Designing a minibinder against a PilZ domain-containing protein

The target, a PilZ domain-containing protein: MTERRKLERIDVDEVAYMFGDGASSRCRVLNMSEHGAAIELPSKRFVNSTFKLMLEKDRTVYSCRLIWSNDNRIGVSFE

The starting binder, 80 residues long: MSKLKILKKKDKKLGKKMEKMLSEKNKEKAMAYMVKIQELIQKQEKLGEGQEDEKIFKKIEKLLNKLTNLVEKLIKEQNQ

The two are predicted to dock like this:
Amino acid sequence: MTERRKLERIDVDEVAYMFGDGASSRCRVLNMSEHGAAIELPSKRFVNSTFKLMLEKDRTVYSCRLIWSNDNRIGVSFE
Amino acid sequence: MSKLKILKKKDKKLGKKMEKMLSEKNKEKAMAYMVKIQELIQKQEKLGEGQEDEKIFKKIEKLLNKLTNLVEKLIKEQNQ
């Protein structure tokens, strides 16, 4: 079966930092595409509708908008 | 070596110093400078080499100096 891969996210396993309200939080990026990412938090918590995400490996910064939240995982779109 | 490449090297070296010498609490204090520096570097990269903006370079340099001073202050405080 041939699967179309448009919009498909690539599985990654990257440490990152969320910043948006005067503090940073360490998190884990589970998968990403050019348009967004799924992120795992250390615990379930409130997340602002917008924030910055910086990857540890190359220090790339993304501007993120919260799309969904479920337990300790969130989905974001990149602006 | 281009001007942007020189600034990226300074940023990377400072980042390594922070990872080696600062506590996690103190790295959090420096985070705003780090994020803004990376945003400006990314903005300049989107412009490309032929479209360099001197205002962006000056701001990166200013923020790197401020971050350097903050990092040195925090290291000194940790050693007291």
């Amino acid at each position: 079966m041939t699967e179309r891969r448009k919009l498909e996210r690539i599985d990654v396993d990257e440490v990152a930092y969320m910043f948006g309200d005067g503090a940073s939080s360490r998190c884990r990026v589970l998968n990403m595409s050019e348009h967004g990412a799924a992120i795992e938090l250390p615990s379930k918590r409130f997340v602002n509708s917008t924030f910055k995400l910086m990857l540890e490996k190359d220090r790339t910064v993304y501007s993120c908008r919260l799309i969904w939240s479920n337990d300790n995982r969130i989905g974001v779109s990149f602006e | 070596m281009s001007k942007l490449k020189i600034l990226k090297k300074k940023d990377k070296k400072l980042g390594k110093k922070m990872e080696k010498m600062l506590s996690e609490k103190n790295k959090e204090k420096a985070m705003a400078y780090m994020v803004k520096i990376q945003e400006l570097i990314q903005k300049q990269e989107k412009l490309g080499e032929g479209q360099e903006d001197e205002k962006i370079f000056k701001k990166i340099e200013k923020l790197l100096n401020k971050l350097t001073n903050l990092v040195e202050k925090l290291i000194k405080e940790q050693n007291q």

The site is mostly β-strand, comprising target residues Tyr17, Met18, Phe19, Ser25, Arg26, Lys52, Met54, Arg59 to Val61 and Ser63, with Ser24 and Glu56 in loops. All structures and binding outcomes here come from a prediction model, not from measurement. Each mutant is made from, and compared with, the current lead. At first that is the starting binder, which the model cannot place with confidence.

With E28L, in the binder's second helix, predicted affinity is much higher. A defined complex appears, with Leu28 lying against the target's Tyr17, Ser24 and Ser25 and making a backbone hydrogen bond to Ser24. Leucine probably covers this uncharged patch without the cost of stripping water from a carboxylate. This mutant becomes the current lead.

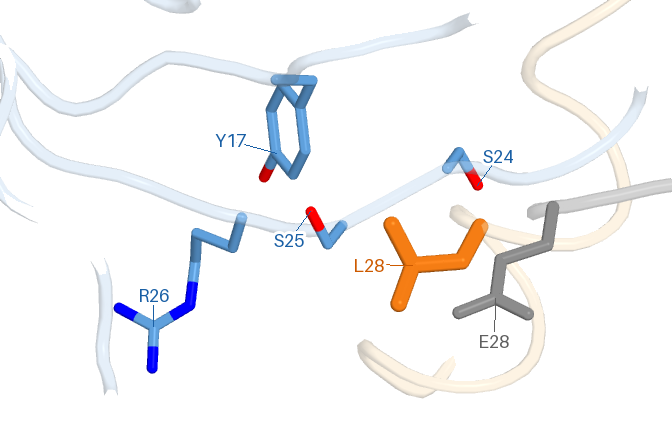
E28L beside target Tyr17, Ser24, Ser25 and Arg26, with the old side chain gray, the new one orange and target residues blue. Throughout, dashed lines are the polar contacts of just the one model drawn; the text follows the consensus of the predictions, so the two can differ.

E24Y, in the same helix, is disfavored by the calculation. Glu24 forms a salt bridge with target Arg26 and a hydrogen bond to Tyr17. Tyrosine still rests on Arg26 and hydrogen-bonds to its backbone, but apparently this cannot replace those interactions. Binder Leu28 also loses touch with Ser25.

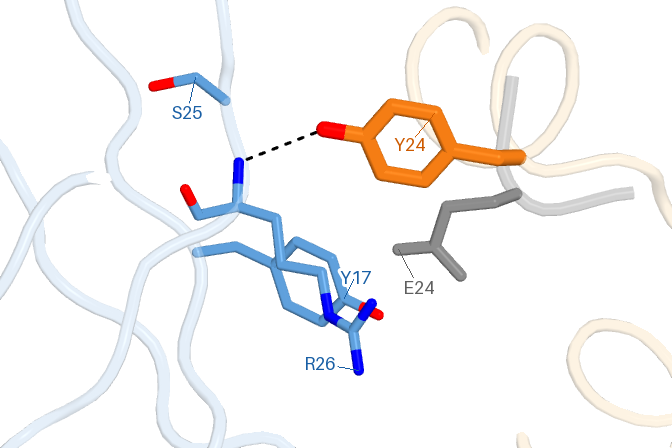
E24Y with target Tyr17, Ser25 and Arg26.

L28V is predicted to be severely damaging. Leucine's fit against the target's Tyr17, Ser24 and Ser25 gives way to an uncertain placement of the whole binder. Hydrophobicity alone seems insufficient, since the shorter, β-branched valine may not reach this surface.

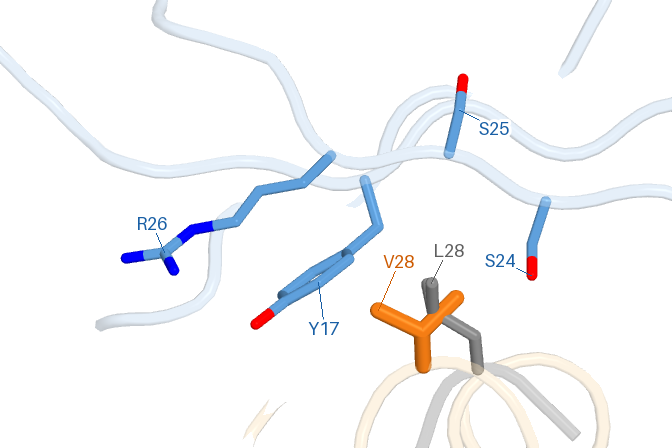
L28V with target Tyr17, Ser24, Ser25 and Arg26.

The modelled interface deteriorates with V35P. Val35, in the second helix, touches target Phe19 and Lys52, whereas proline keeps only Phe19. Binder Leu28 and Met31 also slip off Ser24, and Ala32 off Phe19. Proline lacks the amide hydrogen needed for helical hydrogen bonding, so it may distort this stretch.

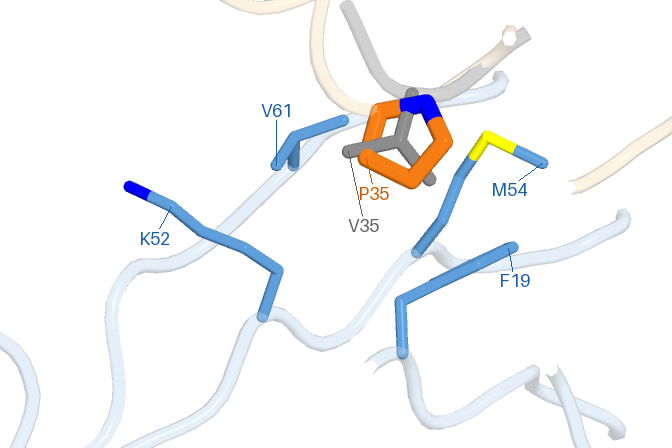
V35P with target Phe19, Lys52, Met54 and Val61.

G15D, in the first helix, is predicted to be tolerated, without clear gain, and is not kept. Glycine only grazes target Arg59, while aspartate forms a salt bridge with it. Elsewhere the binder gains packing on Met54 and loses some on Ser24 and Phe19. An exposed salt bridge competes with water, which may limit its value.

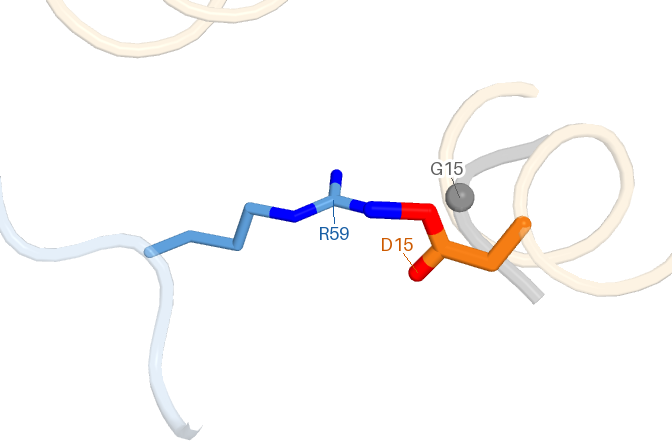
G15D with target Arg59.

The double mutant D11S, E39V comes out behind in the prediction. In the first helix, Ser11 gives up aspartate's salt bridge to target Arg59. In the second, Val39 still touches Lys52 but loses glutamate's salt bridge to it and its contact with Val61. Either lost charge pair could be responsible.

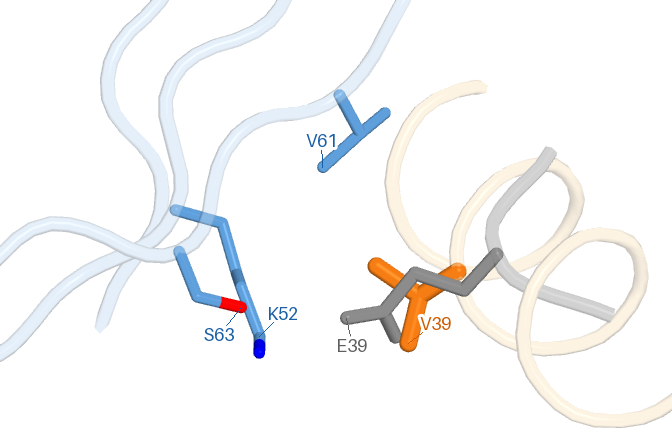
E39V with target Lys52, Val61 and Ser63.

Predicted affinity is lower with L28R. Arginine merely brushes target Ser24 where leucine sits snugly, and binder Met31, Ala32 and Val35 lose some packing too. A long, charged side chain appears poorly suited to this patch, especially with the target's positive Arg26 nearby.

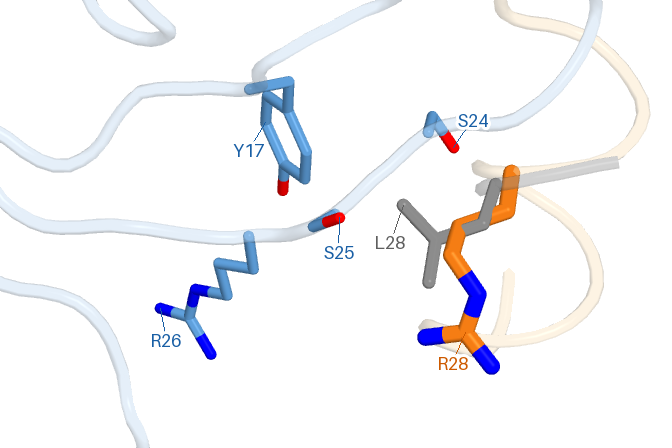
L28R with target Tyr17, Ser24, Ser25 and Arg26.

The calculation strongly disfavors V35D, which yields no reliable complex. Valine lies against target Phe19 and Lys52. Although aspartate might pair with the lysine, burying its charge beside an aromatic ring is likely to cost more than that would return.

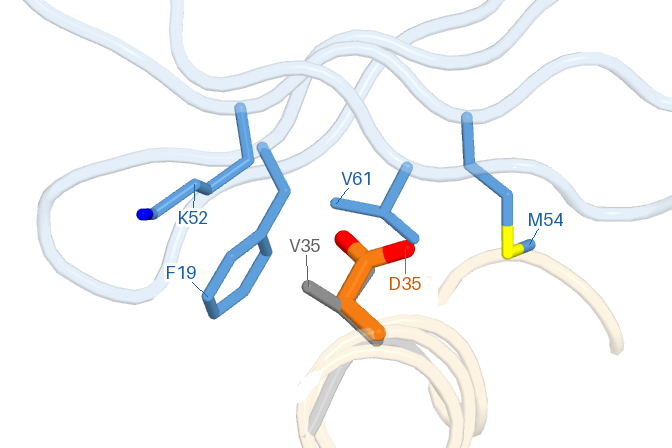
V35D, overlaid on the earlier design's pose, with target Phe19, Lys52, Met54 and Val61.

Together, L28D and A32T are predicted to be damaging. Asp28 retains only a glancing contact with target Ser24, and Thr32, a helical turn along, hardly meets the Phe19 that alanine sits against. Binder Met34 also leaves Met54. Both substitutions add polarity where nonpolar groups pack, and their effects cannot be separated.

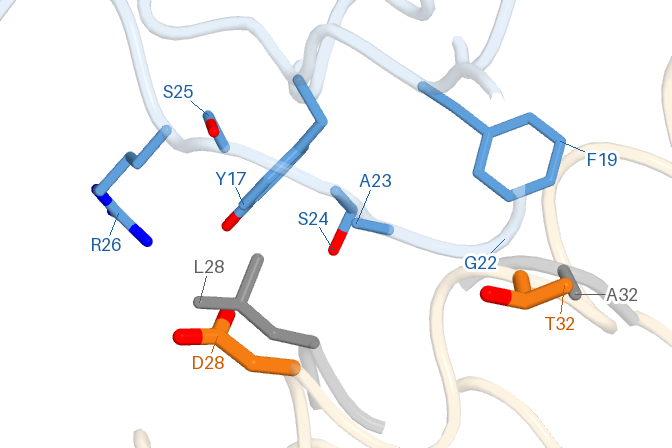
L28D and A32T with target Tyr17, Phe19 and Gly22 through Arg26.

Q38N is favored by the calculation and becomes the current lead. In the second helix, glutamine contacts target Arg59 and Val61, while the shorter asparagine contacts Arg59 and Met54. Binder Val35 also gains Met54, although some packing on Ser24 and Phe19 is lost. The smaller amide may let the helix settle toward the methionine.

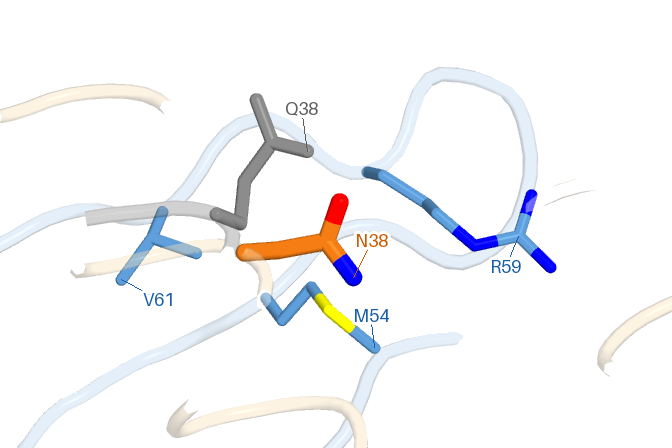
Q38N with target Met54, Arg59 and Val61.

Combining K12Q and G15F in the first helix gives higher predicted affinity, and both are carried forward. Lys12 and Gly15 scarcely reach target Arg59. Now Gln12 hydrogen-bonds to it, and Phe15 lies against Arg59 and Glu56. Removing a positive charge near arginine and supplying an aromatic surface are both plausible benefits, but neither is tested alone.

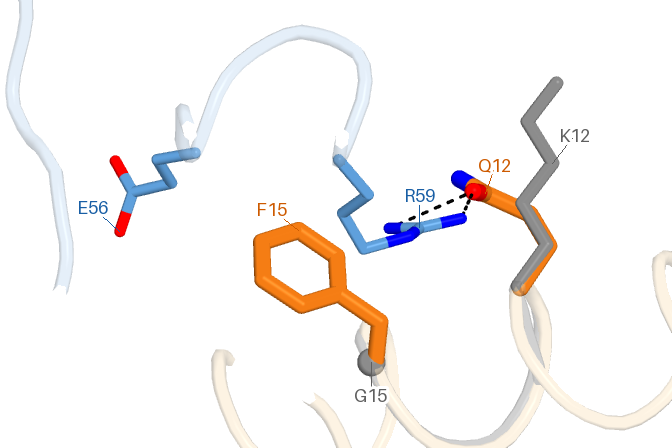
G15F and K12Q with target Glu56 and Arg59.

With Q42N, the modelled interface deteriorates sharply and the binder has no dependable position. Gln42, farther along the second helix, rests on target Thr60 and Val61 and hydrogen-bonds to the Val61 backbone. Asparagine probably falls short of that strand. The shortening that helps at position 38 thus does not transfer here.

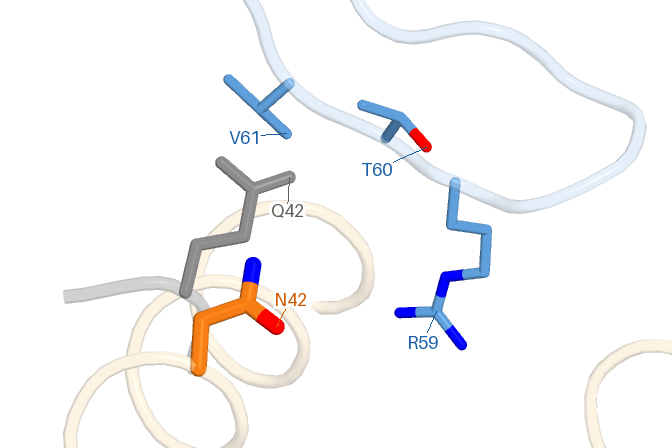
Q42N with target Arg59, Thr60 and Val61.

E39Q falls far behind in the prediction, again without a convincing pose. Glu39 lies against target Lys52 and forms a salt bridge with it. Glutamine has nearly the same shape but is neutral, which points to the charge as the important feature.

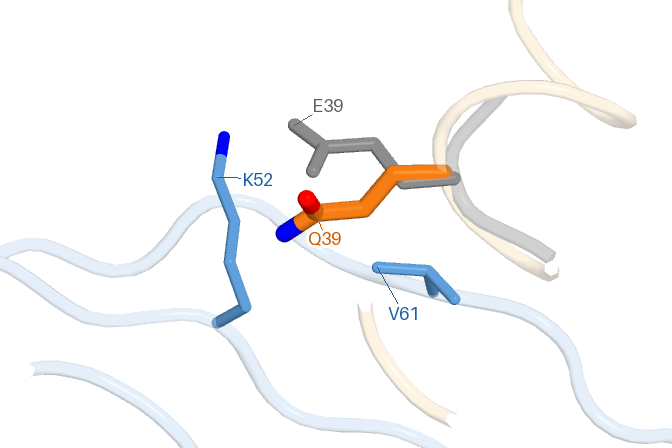
E39Q, overlaid on the earlier design's pose, with target Lys52 and Val61.

For M31F with N38M, predicted affinity is much lower. Phe31 touches target Tyr17 and Met54 just as methionine does, while Met38 keeps Arg59 but trades Met54 for Val61. Binder Lys27 loses its hydrogen bond to Tyr17, and Lys36 its contact with Phe19. The larger side chains may displace the second helix, though neither can be singled out.

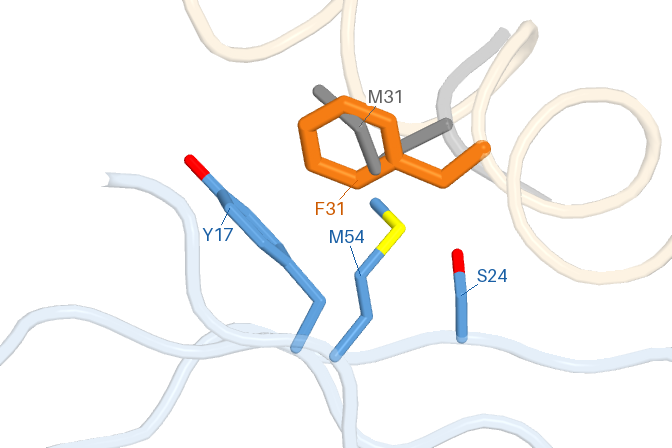
M31F with target Tyr17, Ser24 and Met54.

V35I is predicted to be advantageous and joins the current lead. Valine here contacts target Phe19 and Met54, whereas isoleucine contacts Tyr17 and Met54. Its extra carbon may fill this hydrophobic space better. The gain comes despite other losses, including a salt bridge between binder Lys27 and target Glu56.

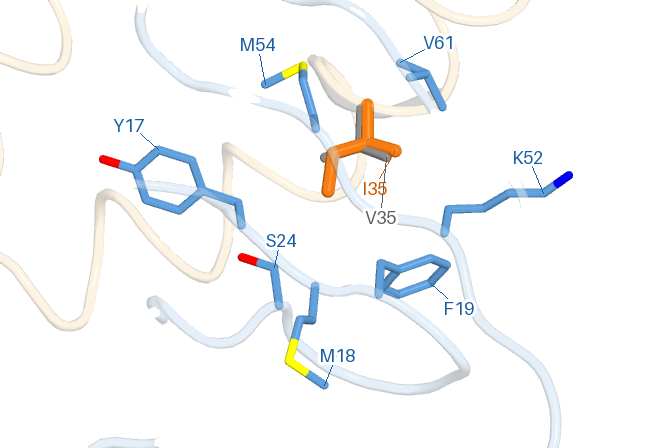
V35I with target Tyr17, Met18, Phe19, Ser24, Lys52, Met54 and Val61.

The calculation heavily disfavors K27V, leaving the binder's placement unresolved. Lys27, in the second helix, both lies against target Tyr17 and hydrogen-bonds to it. Valine offers neither lysine's reach nor its polar tip, which may explain the loss.

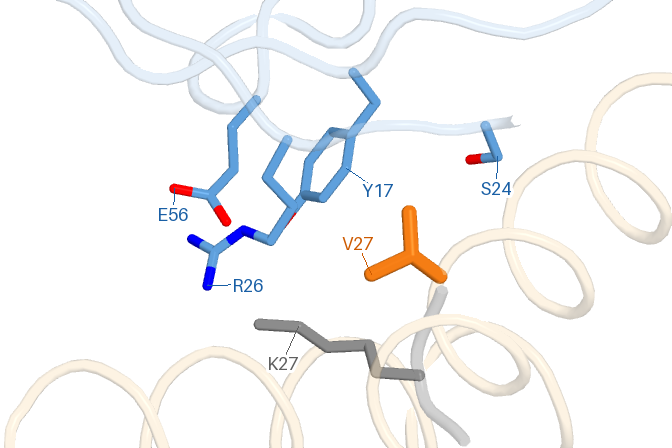
K27V with target Tyr17, Ser24, Arg26 and Glu56.

L28Y makes the modelled interface much worse. In the current lead, leucine nestles against target Tyr17, Ser25 and Arg26, with its backbone bond to Ser24. Tyrosine only skims Ser24, suggesting that its large, rigid ring does not fit.

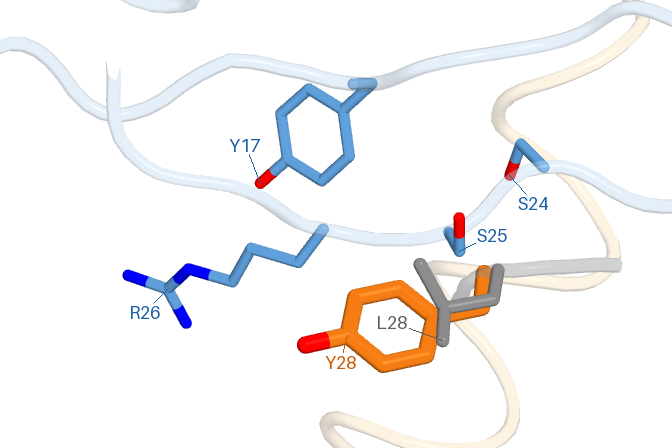
L28Y with target Tyr17, Ser24, Ser25 and Arg26.

K27D lowers predicted affinity steeply, and no well-defined complex forms. Aspartate can accept hydrogen bonds, but it is probably too short to reproduce lysine's interactions with target Tyr17. It also brings negative charge near Glu56.

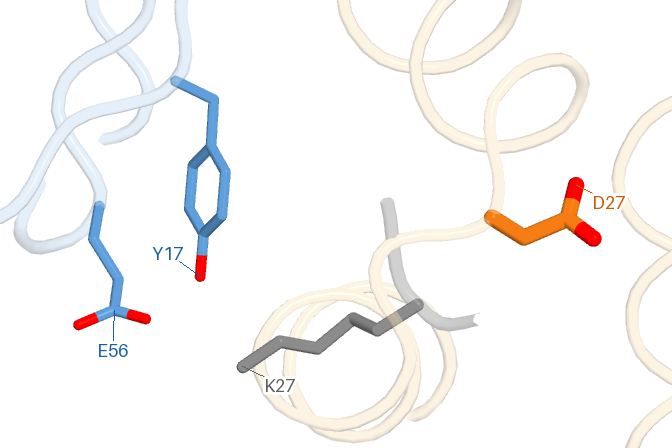
K27D with target Tyr17 and Glu56.

K27G also comes out far behind in the prediction, with no trustworthy pose. Glycine removes the side chain that engages target Tyr17 and may loosen the helix. Since nonpolar, acidic and minimal replacements all fare badly, the likely common cause is the loss of lysine's long, amine-tipped chain.

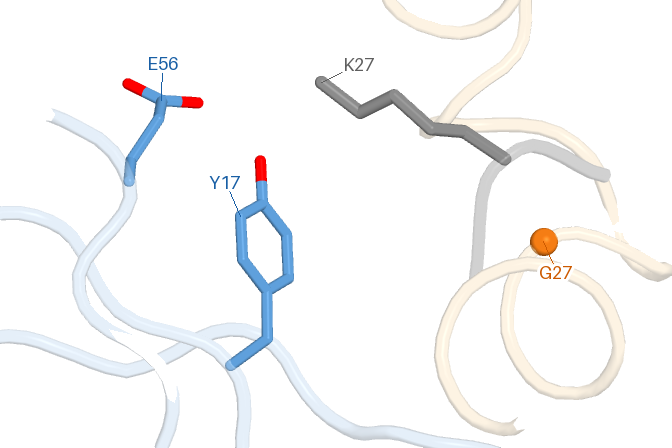
K27G, overlaid on the earlier design's pose, with target Tyr17 and Glu56.

The best design carries K12Q, G15F, E28L, V35I and Q38N. It is predicted to bind far better than the starting binder, with a confidently modelled interface.

Its sequence is: MSKLKILKKKDQKLFKKMEKMLSEKNKLKAMAYMIKINELIQKQEKLGEGQEDEKIFKKIEKLLNKLTNLVEKLIKEQNQ

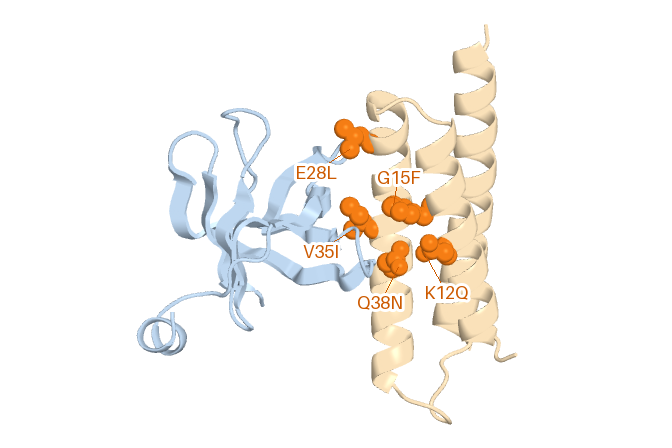
The final complex, with the target pale blue, the binder pale orange and side chains that differ from the start as orange spheres.

For this target, the predictions favor a helix presenting well-fitted nonpolar side chains to Tyr17, Phe19 and Met54. Binder position 28 prefers leucine to every smaller, aromatic or charged alternative tried. Position 35 prefers isoleucine, with proline and aspartate to be avoided. Met31 and Ala32 complete this surface, and enlarging them is disfavored, although only tested alongside other substitutions.

Around that core, the predictions favor polar binder residues of the right length and charge: Lys27 for target Tyr17, the compact Asn38 for Met54 and Arg59, the negative Glu39 for Lys52, and Gln42 for the Val61 backbone. Avoid shortening the side chains at 27 or 42, neutralizing 39, or replacing Glu24 with tyrosine. On the first helix, Gln12 and Phe15 are favored as a pair, joining Asp11 around target Arg59, whereas an added salt bridge from position 15 brings no clear predicted benefit.